Designing a minibinder for a bacterial peptidyl-prolyl cis-trans isomerase

The binder covers a broad surface of its target, a bacterial peptidyl-prolyl cis-trans isomerase. That surface includes a hydrophobic patch around target L45, F49 and F72, an exposed strand around target I99 to F102, and a loop carrying target P129. All structures here are computed, so every effect on binding is a prediction rather than a measurement.

Target sequence: MTDLTKQDSRSLLCHMNIVLEDGSTAESTKSSGKPSRLNIGDGSLSPAFEDQLKDLNEGDKHQFTLAAKDAFGESNPDAVHYMDRSRFPADMELEEGVIVSFGGPGGSEIPGIIRDTAGDSITVDLNHPLAGRTITFELEVVSVITE

Starting binder, 94 residues: HKYLKKFEFKEPPSPNLSDFFLKFDHLILSLGLAKVLGEKPEEISDKDLKYYRRKLAILYLYYKRNGEKEKAEEVYKKFEELYEEFLKRKKERQ

In silico complex, binder last:
Amino acid sequence: MTDLTKQDSRSLLCHMNIVLEDGSTAESTKSSGKPSRLNIGDGSLSPAFEDQLKDLNEGDKHQFTLAAKDAFGESNPDAVHYMDRSRFPADMELEEGVIVSFGGPGGSEIPGIIRDTAGDSITVDLNHPLAGRTITFELEVVSVITE
Amino acid sequence: HKYLKKFEFKEPPSPNLSDFFLKFDHLILSLGLAKVLGEKPEEISDKDLKYYRRKLAILYLYYKRNGEKEKAEEVYKKFEELYEEFLKRKKERQ
């Protein structure tokens, strides 16, 4: 028997569809049959997404739409980089479509996809796959978990 | 790894690289993973092939960073299959 009420975090177990503006489904928990766990308040979710979850309860169905800036970000020209070939190892084969992992501060790694290798300038795209998209989230709350 | 190459820059590209490693992005990108792992590369549309390759690369880096070695290698193996299919289609168009 546990009568501890820490109220440190709230989680939802949800089925979810990620729907694009043209009505197509980009992602779905329904394809696997397994819901996903959404942890609220641990910094893993965007603030706009978390705001939509605050009042949901078991059995609720909730649909909301986020503009790109509140979802996965705008498609950002600043995330497209033009780098001198000399910055890459001379023996590294760079072709369109190659994925290159870029190391950053704190040991982070971000994949960039090679877009263009013409001349001495390499074009690298770091945009999120869903950047620039307005996203509709269709949620069905299976259960609420309070730890 | 043949198709996912790594190197370090003295000054990494901007803007904020950490946005790609937010836990929310990993969560969303993992929703349909079981389906993607089971699909035959040759039956995937060009649009989905591009999306799935990027998705798998991000998931690989996430799992690798978090010490999920088995998950990382499983995802990379599928990424490799899809990239080979992309290259095959590219050659056929030339």
């Amino acid at each position: 028997m546990t009568d501890l009420t820490k109220q440190d975090s709230r989680s939802l177990l949800c089925h979810m569809n990620i729907v694009l503006e043209d009505g197509s489904t980009a992602e779905s928990t329904k394809s696997s049959g397994k819901p996903s766990r959404l942890n609220i308040g641990d910094g893993s979710l965007s603030p706009a997404f978390e705001d939509q979850l605050k009042d949901l309860n078991e059995g609720d169905k909730h649909q909301f739409t986020l503009a790109a800036k509140d979802a996965f970000g705008e498609s950002n020209p600043d995330a497209v980089h033009y780098m001198d070939r000399s910055r890459f190892p001379a023996d590294m084969e760079l072709e369109e479509g190659v994925i290159v992992s870029f190391g950053g501060p704190g040991g982070s790694e971000i994949p960039g996809i090679i877009r263009d290798t013409a001349g001495d300038s390499i074009t690298v795209d770091l945009n999120h796959p869903l950047a620039g998209r307005t996203i509709t989230f269709e949620l069905e709350v299976v259960s609420v978990i309070t730890e | 790894h043949k198709y996912l190459k790594k190197f370090e820059f003295k000054e990494p590209p901007s803007p904020n690289l950490s946005d790609f490693f937010l836990k929310f992005d990993h969560l969303i990108l993992s929703l349909g993973l079981a389906k993607v792992l089971g699909e035959k590369p040759e039956e995937i549309s060009d649009k989905d092939l591009k999306y799935y390759r990027r998705k798998l690369a991000i998931l690989y880096l996430y799992y690798k960073r978090n010490g999920e070695k088995e998950k990382a290698e499983e995802v990379y193996k599928k990424f490799e299959e899809l990239y080979e299919e992309f290259l095959k289609r590219k050659k056929e168009r030339q």

Each round is compared with the baseline, the best design so far. Residues belong to the binder unless marked as the target's.

1. Q: True or false: S14->H + K55->N + L61->I would outperform the baseline. A: False, it is predicted to underperform. K55 forms a salt bridge with target E27, L61 rests against target S101 and E109 to P111, and S14 makes little contact. The variant has no reliable pose, and no single substitution can be blamed.

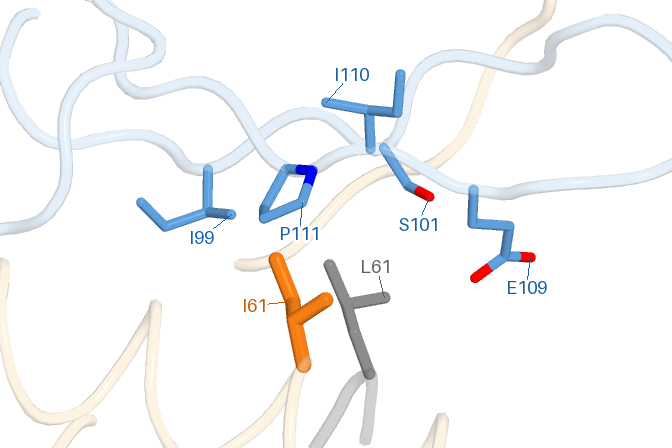
L61->I near target I99, S101 and E109 to P111, with the old side chain gray, the new one orange and target residues blue. The close-ups each come from a single predicted structure, whose polar contacts are dashed; a bond that most other predictions lack is treated as absent in the text.

2. Q: Suppose someone swaps in L27->A. Is that an upgrade? A: No, a predicted downgrade. L27 only grazes target S36 and R37, so its contacts do not explain why the alanine variant cannot be placed with confidence.

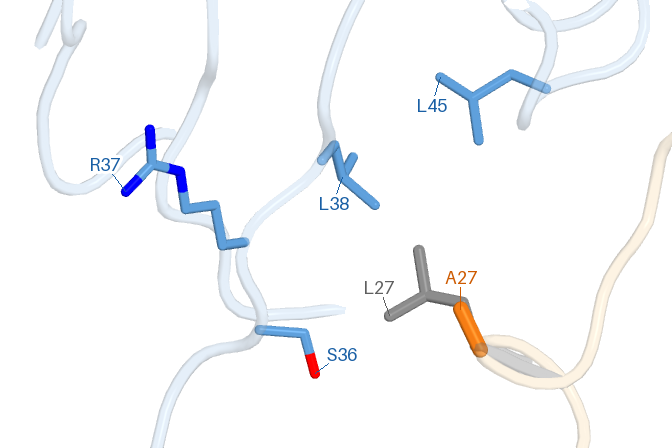
L27->A overlaid on the baseline pose, near target S36, R37, L38 and L45.

3. Q: Is K23->M a gain or a loss for binding? A: Seemingly a loss, as modelled. K23 pairs with target D42 and lies against target S44. Methionine has similar reach but no charge, which may be why the pose becomes uncertain.

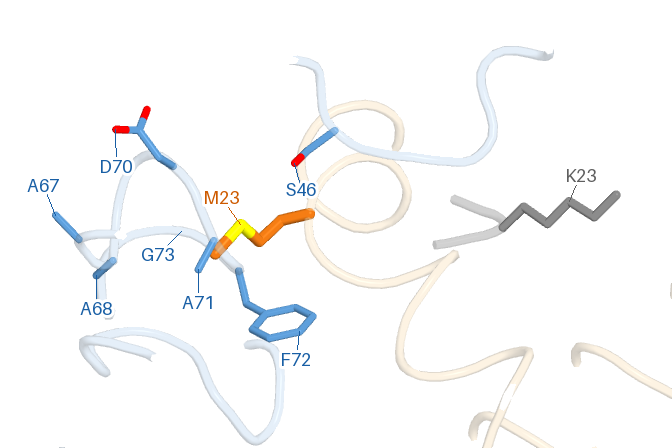
K23->M overlaid on the baseline pose, with target S46, A71 and F72.

4. Q: What is K23->I likely to do to binding? A: The prediction is that it diminishes it. Branched, nonpolar isoleucine cannot replace the salt bridge to target D42, and no dependable pose emerges.

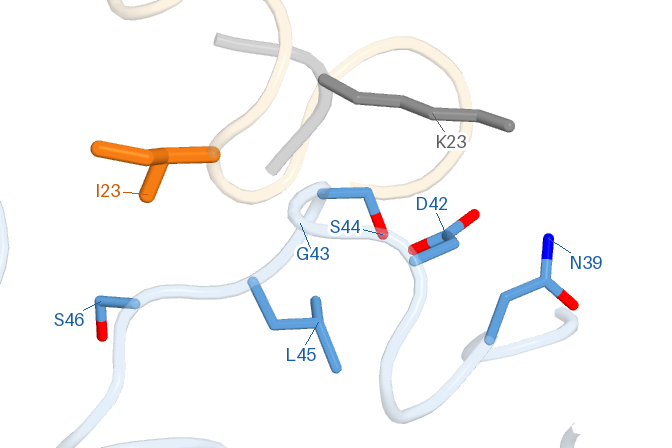
K23->I near target N39, D42 and S44.

5. Q: Does Y83->R affect binding? A: It seems to: predicted binding weakens. Y83, in helix 3, lies on target G97 and V98. A flexible, charged arginine may cover this spot less well than a ring, though its own placement is unresolved.

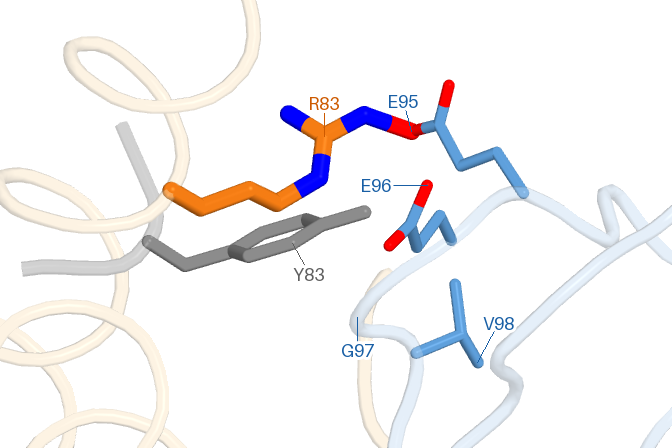
Y83->R beside target E95 to V98.

6. Q: True or false: K23->L would beat the baseline. A: False, it is expected to fall short, with no trustworthy pose. Three hydrophobic replacements all fare worse, suggesting that this baseline depends on lysine's charge pairing with target D42. The starting design remains the baseline.

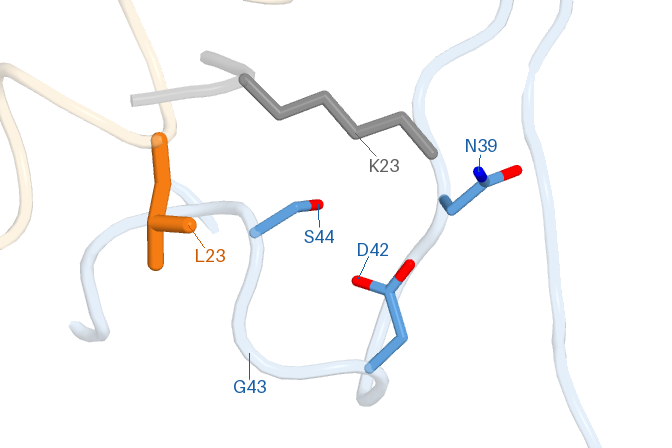
K23->L near target N39 and D42 to S44.

7. Q: Would swapping in F7->V + F20->S + R54->N be an upgrade? A: Yes, a predicted upgrade, and the new baseline. Valine, which suits strands, keeps most of F7's hydrophobic contacts and extends backbone pairing from target S101 to target G103. N54 trades a salt bridge with target D125 for a hydrogen bond to the target G97 backbone. Position 20 has no consistent contact before or after. The pose also shifts, and credit cannot be assigned.

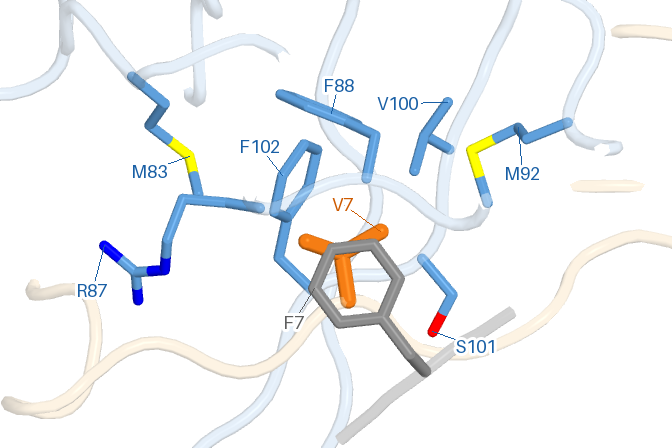
F7->V among target F88, M92, V100 and F102.

8. Q: Would you call F9->M a gain or a loss? A: A computed gain, and it is carried forward. Both loop residues touch target H81, M83, F102 and L126, so these contacts do not explain the difference. Flexible methionine may fit more comfortably. Elsewhere, K50 and N54 gain hydrogen bonds to the target backbone.

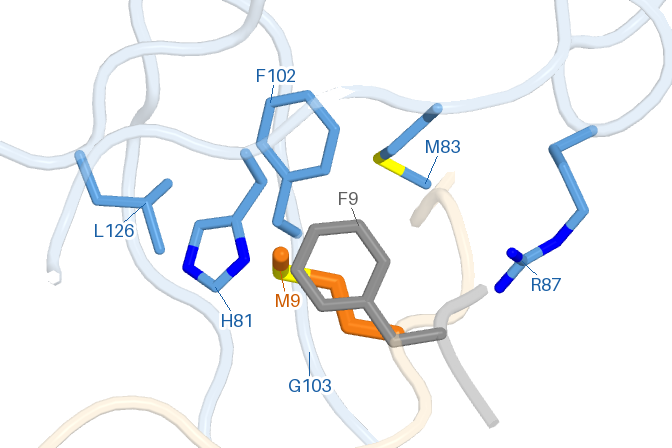
F9->M among target H81, M83, F102 and L126.

9. Q: What is I28->W likely to do? A: Likely nothing, by prediction. The larger ring in helix 1 keeps target F72 and reaches target H128 to L130, but leaves target I18, while K50 and N54 lose their new hydrogen bonds. These changes may cancel, and I28 stays.

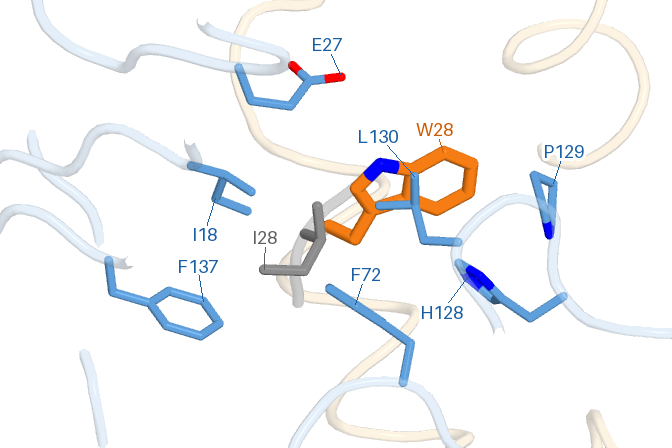
I28->W near target I18, F72 and H128 to L130.

10. Q: Does K50->E change how the binder binds? A: It seems to: predicted binding improves greatly, setting a new baseline. In helix 2, lysine pairs with target E95, whereas glutamate pairs with target R115 and leans on target I113. Either the new salt bridge or the removal of a positive charge near that arginine could be responsible.

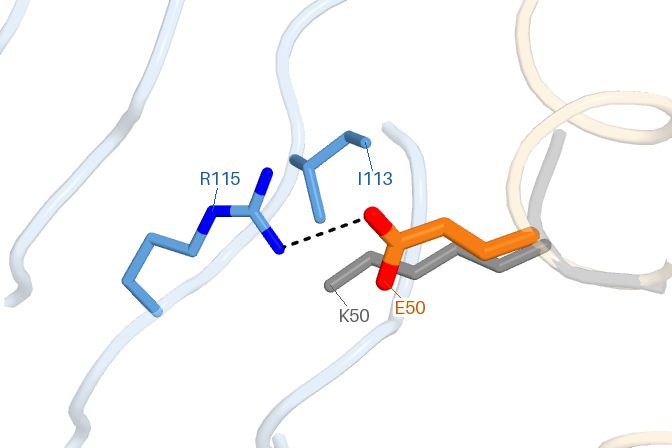
K50->E beside target I113 and R115, with the old binder overlaid on the new pose.

11. Q: True or false: L31->I would outperform the baseline. A: False, the two are predicted to tie. Isoleucine retains target M16, I18 and E27 and adds target S28 and T29, while Y51 loses its packing against target E27. Either aliphatic shape appears adequate, and L31 stays.

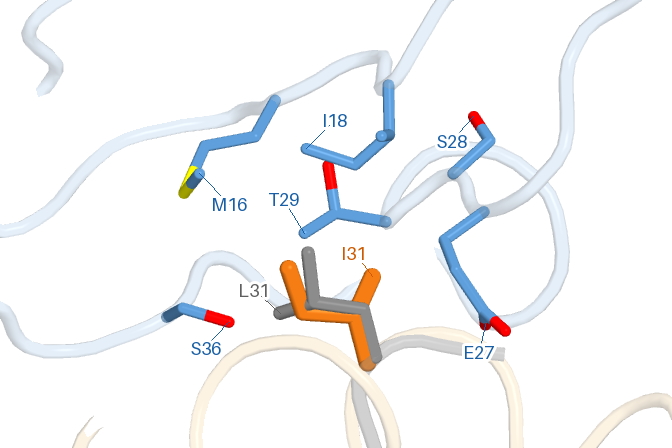
L31->I near target M16, I18 and E27 to T29.

12. Q: Suppose D25->S goes in. Is that an upgrade? A: Yes, a modelled upgrade, and it is kept. Serine preserves the hydrogen bond from helix 1 to target H128, and F21 now settles against that histidine. A smaller, neutral side chain may make room for the ring.

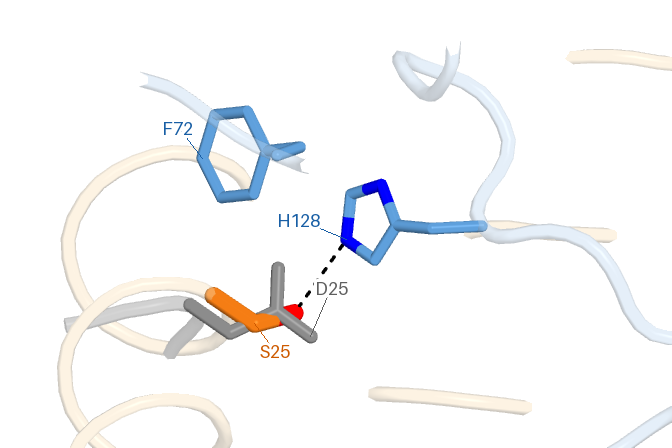
D25->S beside target F72 and H128.

13. Q: Is K10->D a gain or a loss? A: Seemingly neither; the prediction is a wash. Lysine only brushes target P105, while aspartate forms a salt bridge with target R87. Losing the links from K5 to target D91 and from P13 to target H81 may offset this, and K10 stays.

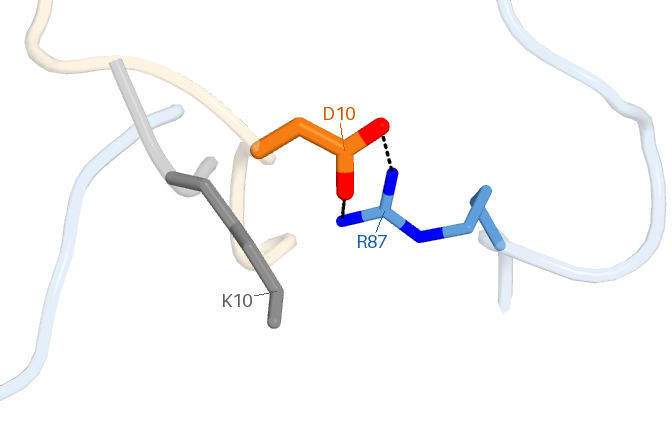
K10->D beside target R87.

14. Q: What should E50->L + N54->R + Y83->H do to binding? A: It is predicted to enhance it, and all three substitutions are kept. R54 adds packing against target I99 and a hydrogen bond to the target N127 backbone. H83 sits against target V98, which Y83 hardly reaches in the baseline. L50 gives up the bridge to target R115, so that bridge appears dispensable in this combination. The individual contributions are unknown.

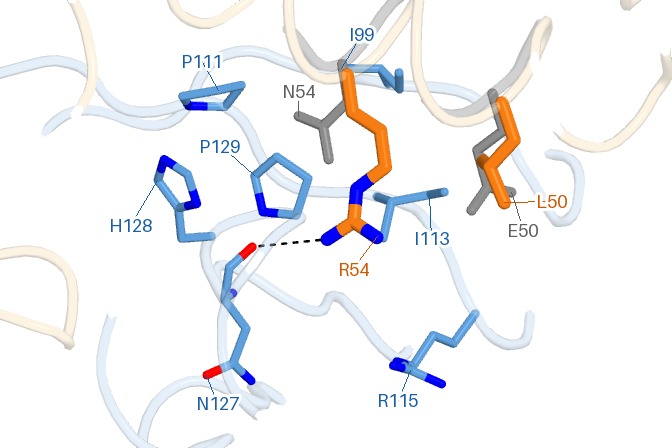
N54->R + E50->L near target I99, I113, R115, N127 and P129.

15. Q: Does L31->I affect binding on this baseline? A: It doesn't appear to in the prediction. Isoleucine again adds target S28 and T29 to leucine's contacts, so touching more residues need not help. L31 remains.

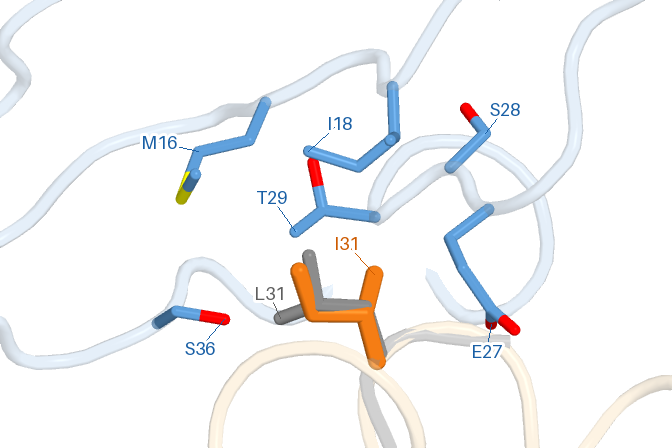
L31->I among target M16, I18, S28 and T29.

16. Q: True or false: K5->S + M9->P + R54->K would beat the baseline. A: False, it is predicted to do worse and is dropped. S5 gains backbone pairing with target S101, and K54 exchanges target I99 for target P111. P9 loses packing against target H81, M83 and F102 and, lacking an amide hydrogen, the backbone bond to target G103. Proline is a plausible cause, but is not tested alone.

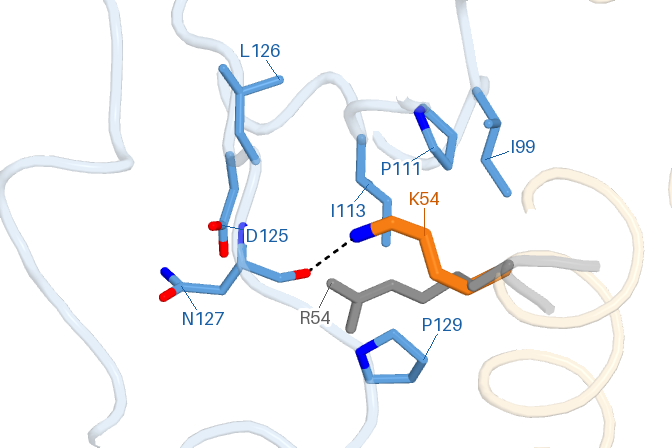
R54->K near target I99, P111, I113, N127 and P129.

17. Q: Would F24->W be an upgrade? A: No, more of a wash, as computed. Tryptophan keeps target L45, S46, F49 and F72, reaches target F137 and hydrogen-bonds to the target A71 backbone. Phenylalanine may already fill this patch well enough, and it stays.

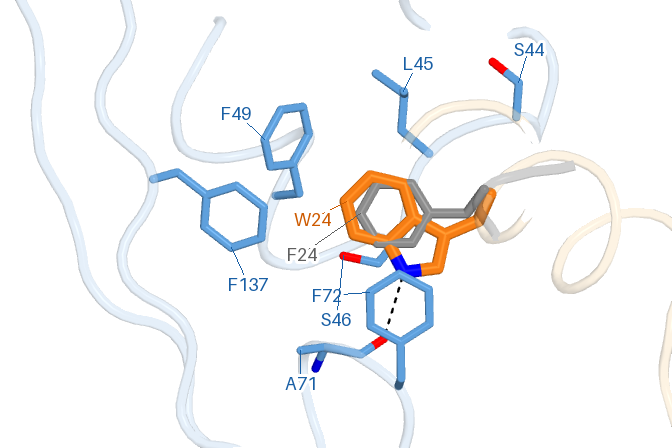
F24->W among target L45, F49, A71, F72 and F137.

18. Q: Is H83->I a gain or a loss, in your view? A: Seemingly neither; predicted binding is about level. Isoleucine loses touch with target V98 and some loop contacts lapse, but K5 regains links to target D91 and S101, perhaps compensating. H83 stays.

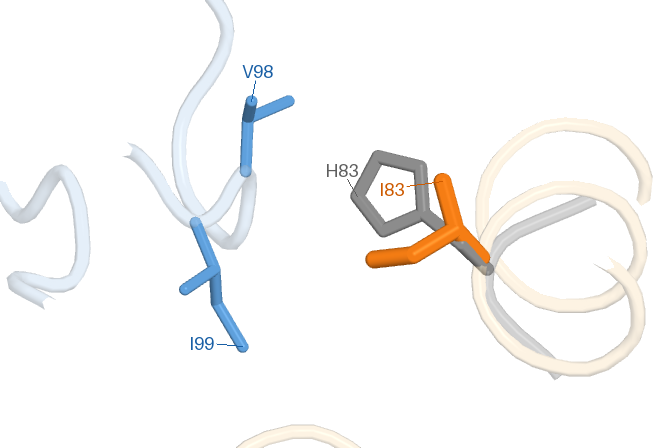
H83->I beside target V98 and I99.

The best design comes from round 14 and is predicted to bind far better than the start. It carries F7->V + F9->M + F20->S + D25->S + K50->L + Y83->H, with position 54 back at arginine.

Final binder: HKYLKKVEMKEPPSPNLSDSFLKFSHLILSLGLAKVLGEKPEEISDKDLLYYRRKLAILYLYYKRNGEKEKAEEVYKKFEELHEEFLKRKKERQ

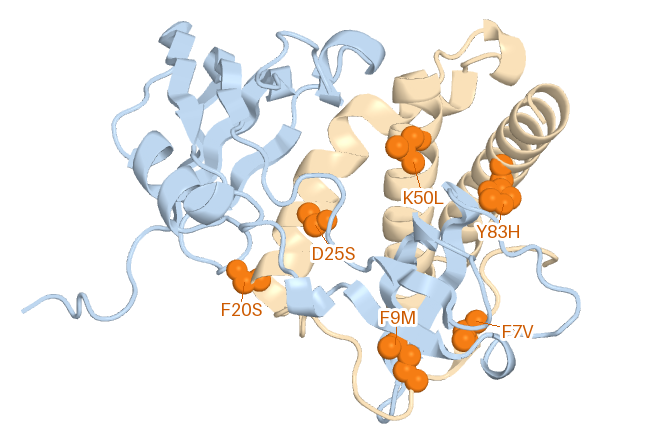
The final complex, with the target pale blue, the binder pale orange and side chains that differ from the start as orange spheres.

The predictions favor backbone pairing with target S101 and G103, supported by hydrophobic V7 and flexible M9. In helix 1, they favor an aromatic residue at 24, a small neutral hydrogen-bonding residue at 25, leucine at 27 and hydrophobic side chains at 28 and 31. In the best design, R54 and L61 cover the surface around target I99, P111 and P129, while K55 pairs with target E27.

They argue against lysine at 50 and, at least in the starting design, hydrophobic residues at 23, alanine at 27 and arginine at 83. Proline at 9 is suspect, and tryptophan at 24 or 28 adds bulk without a predicted benefit.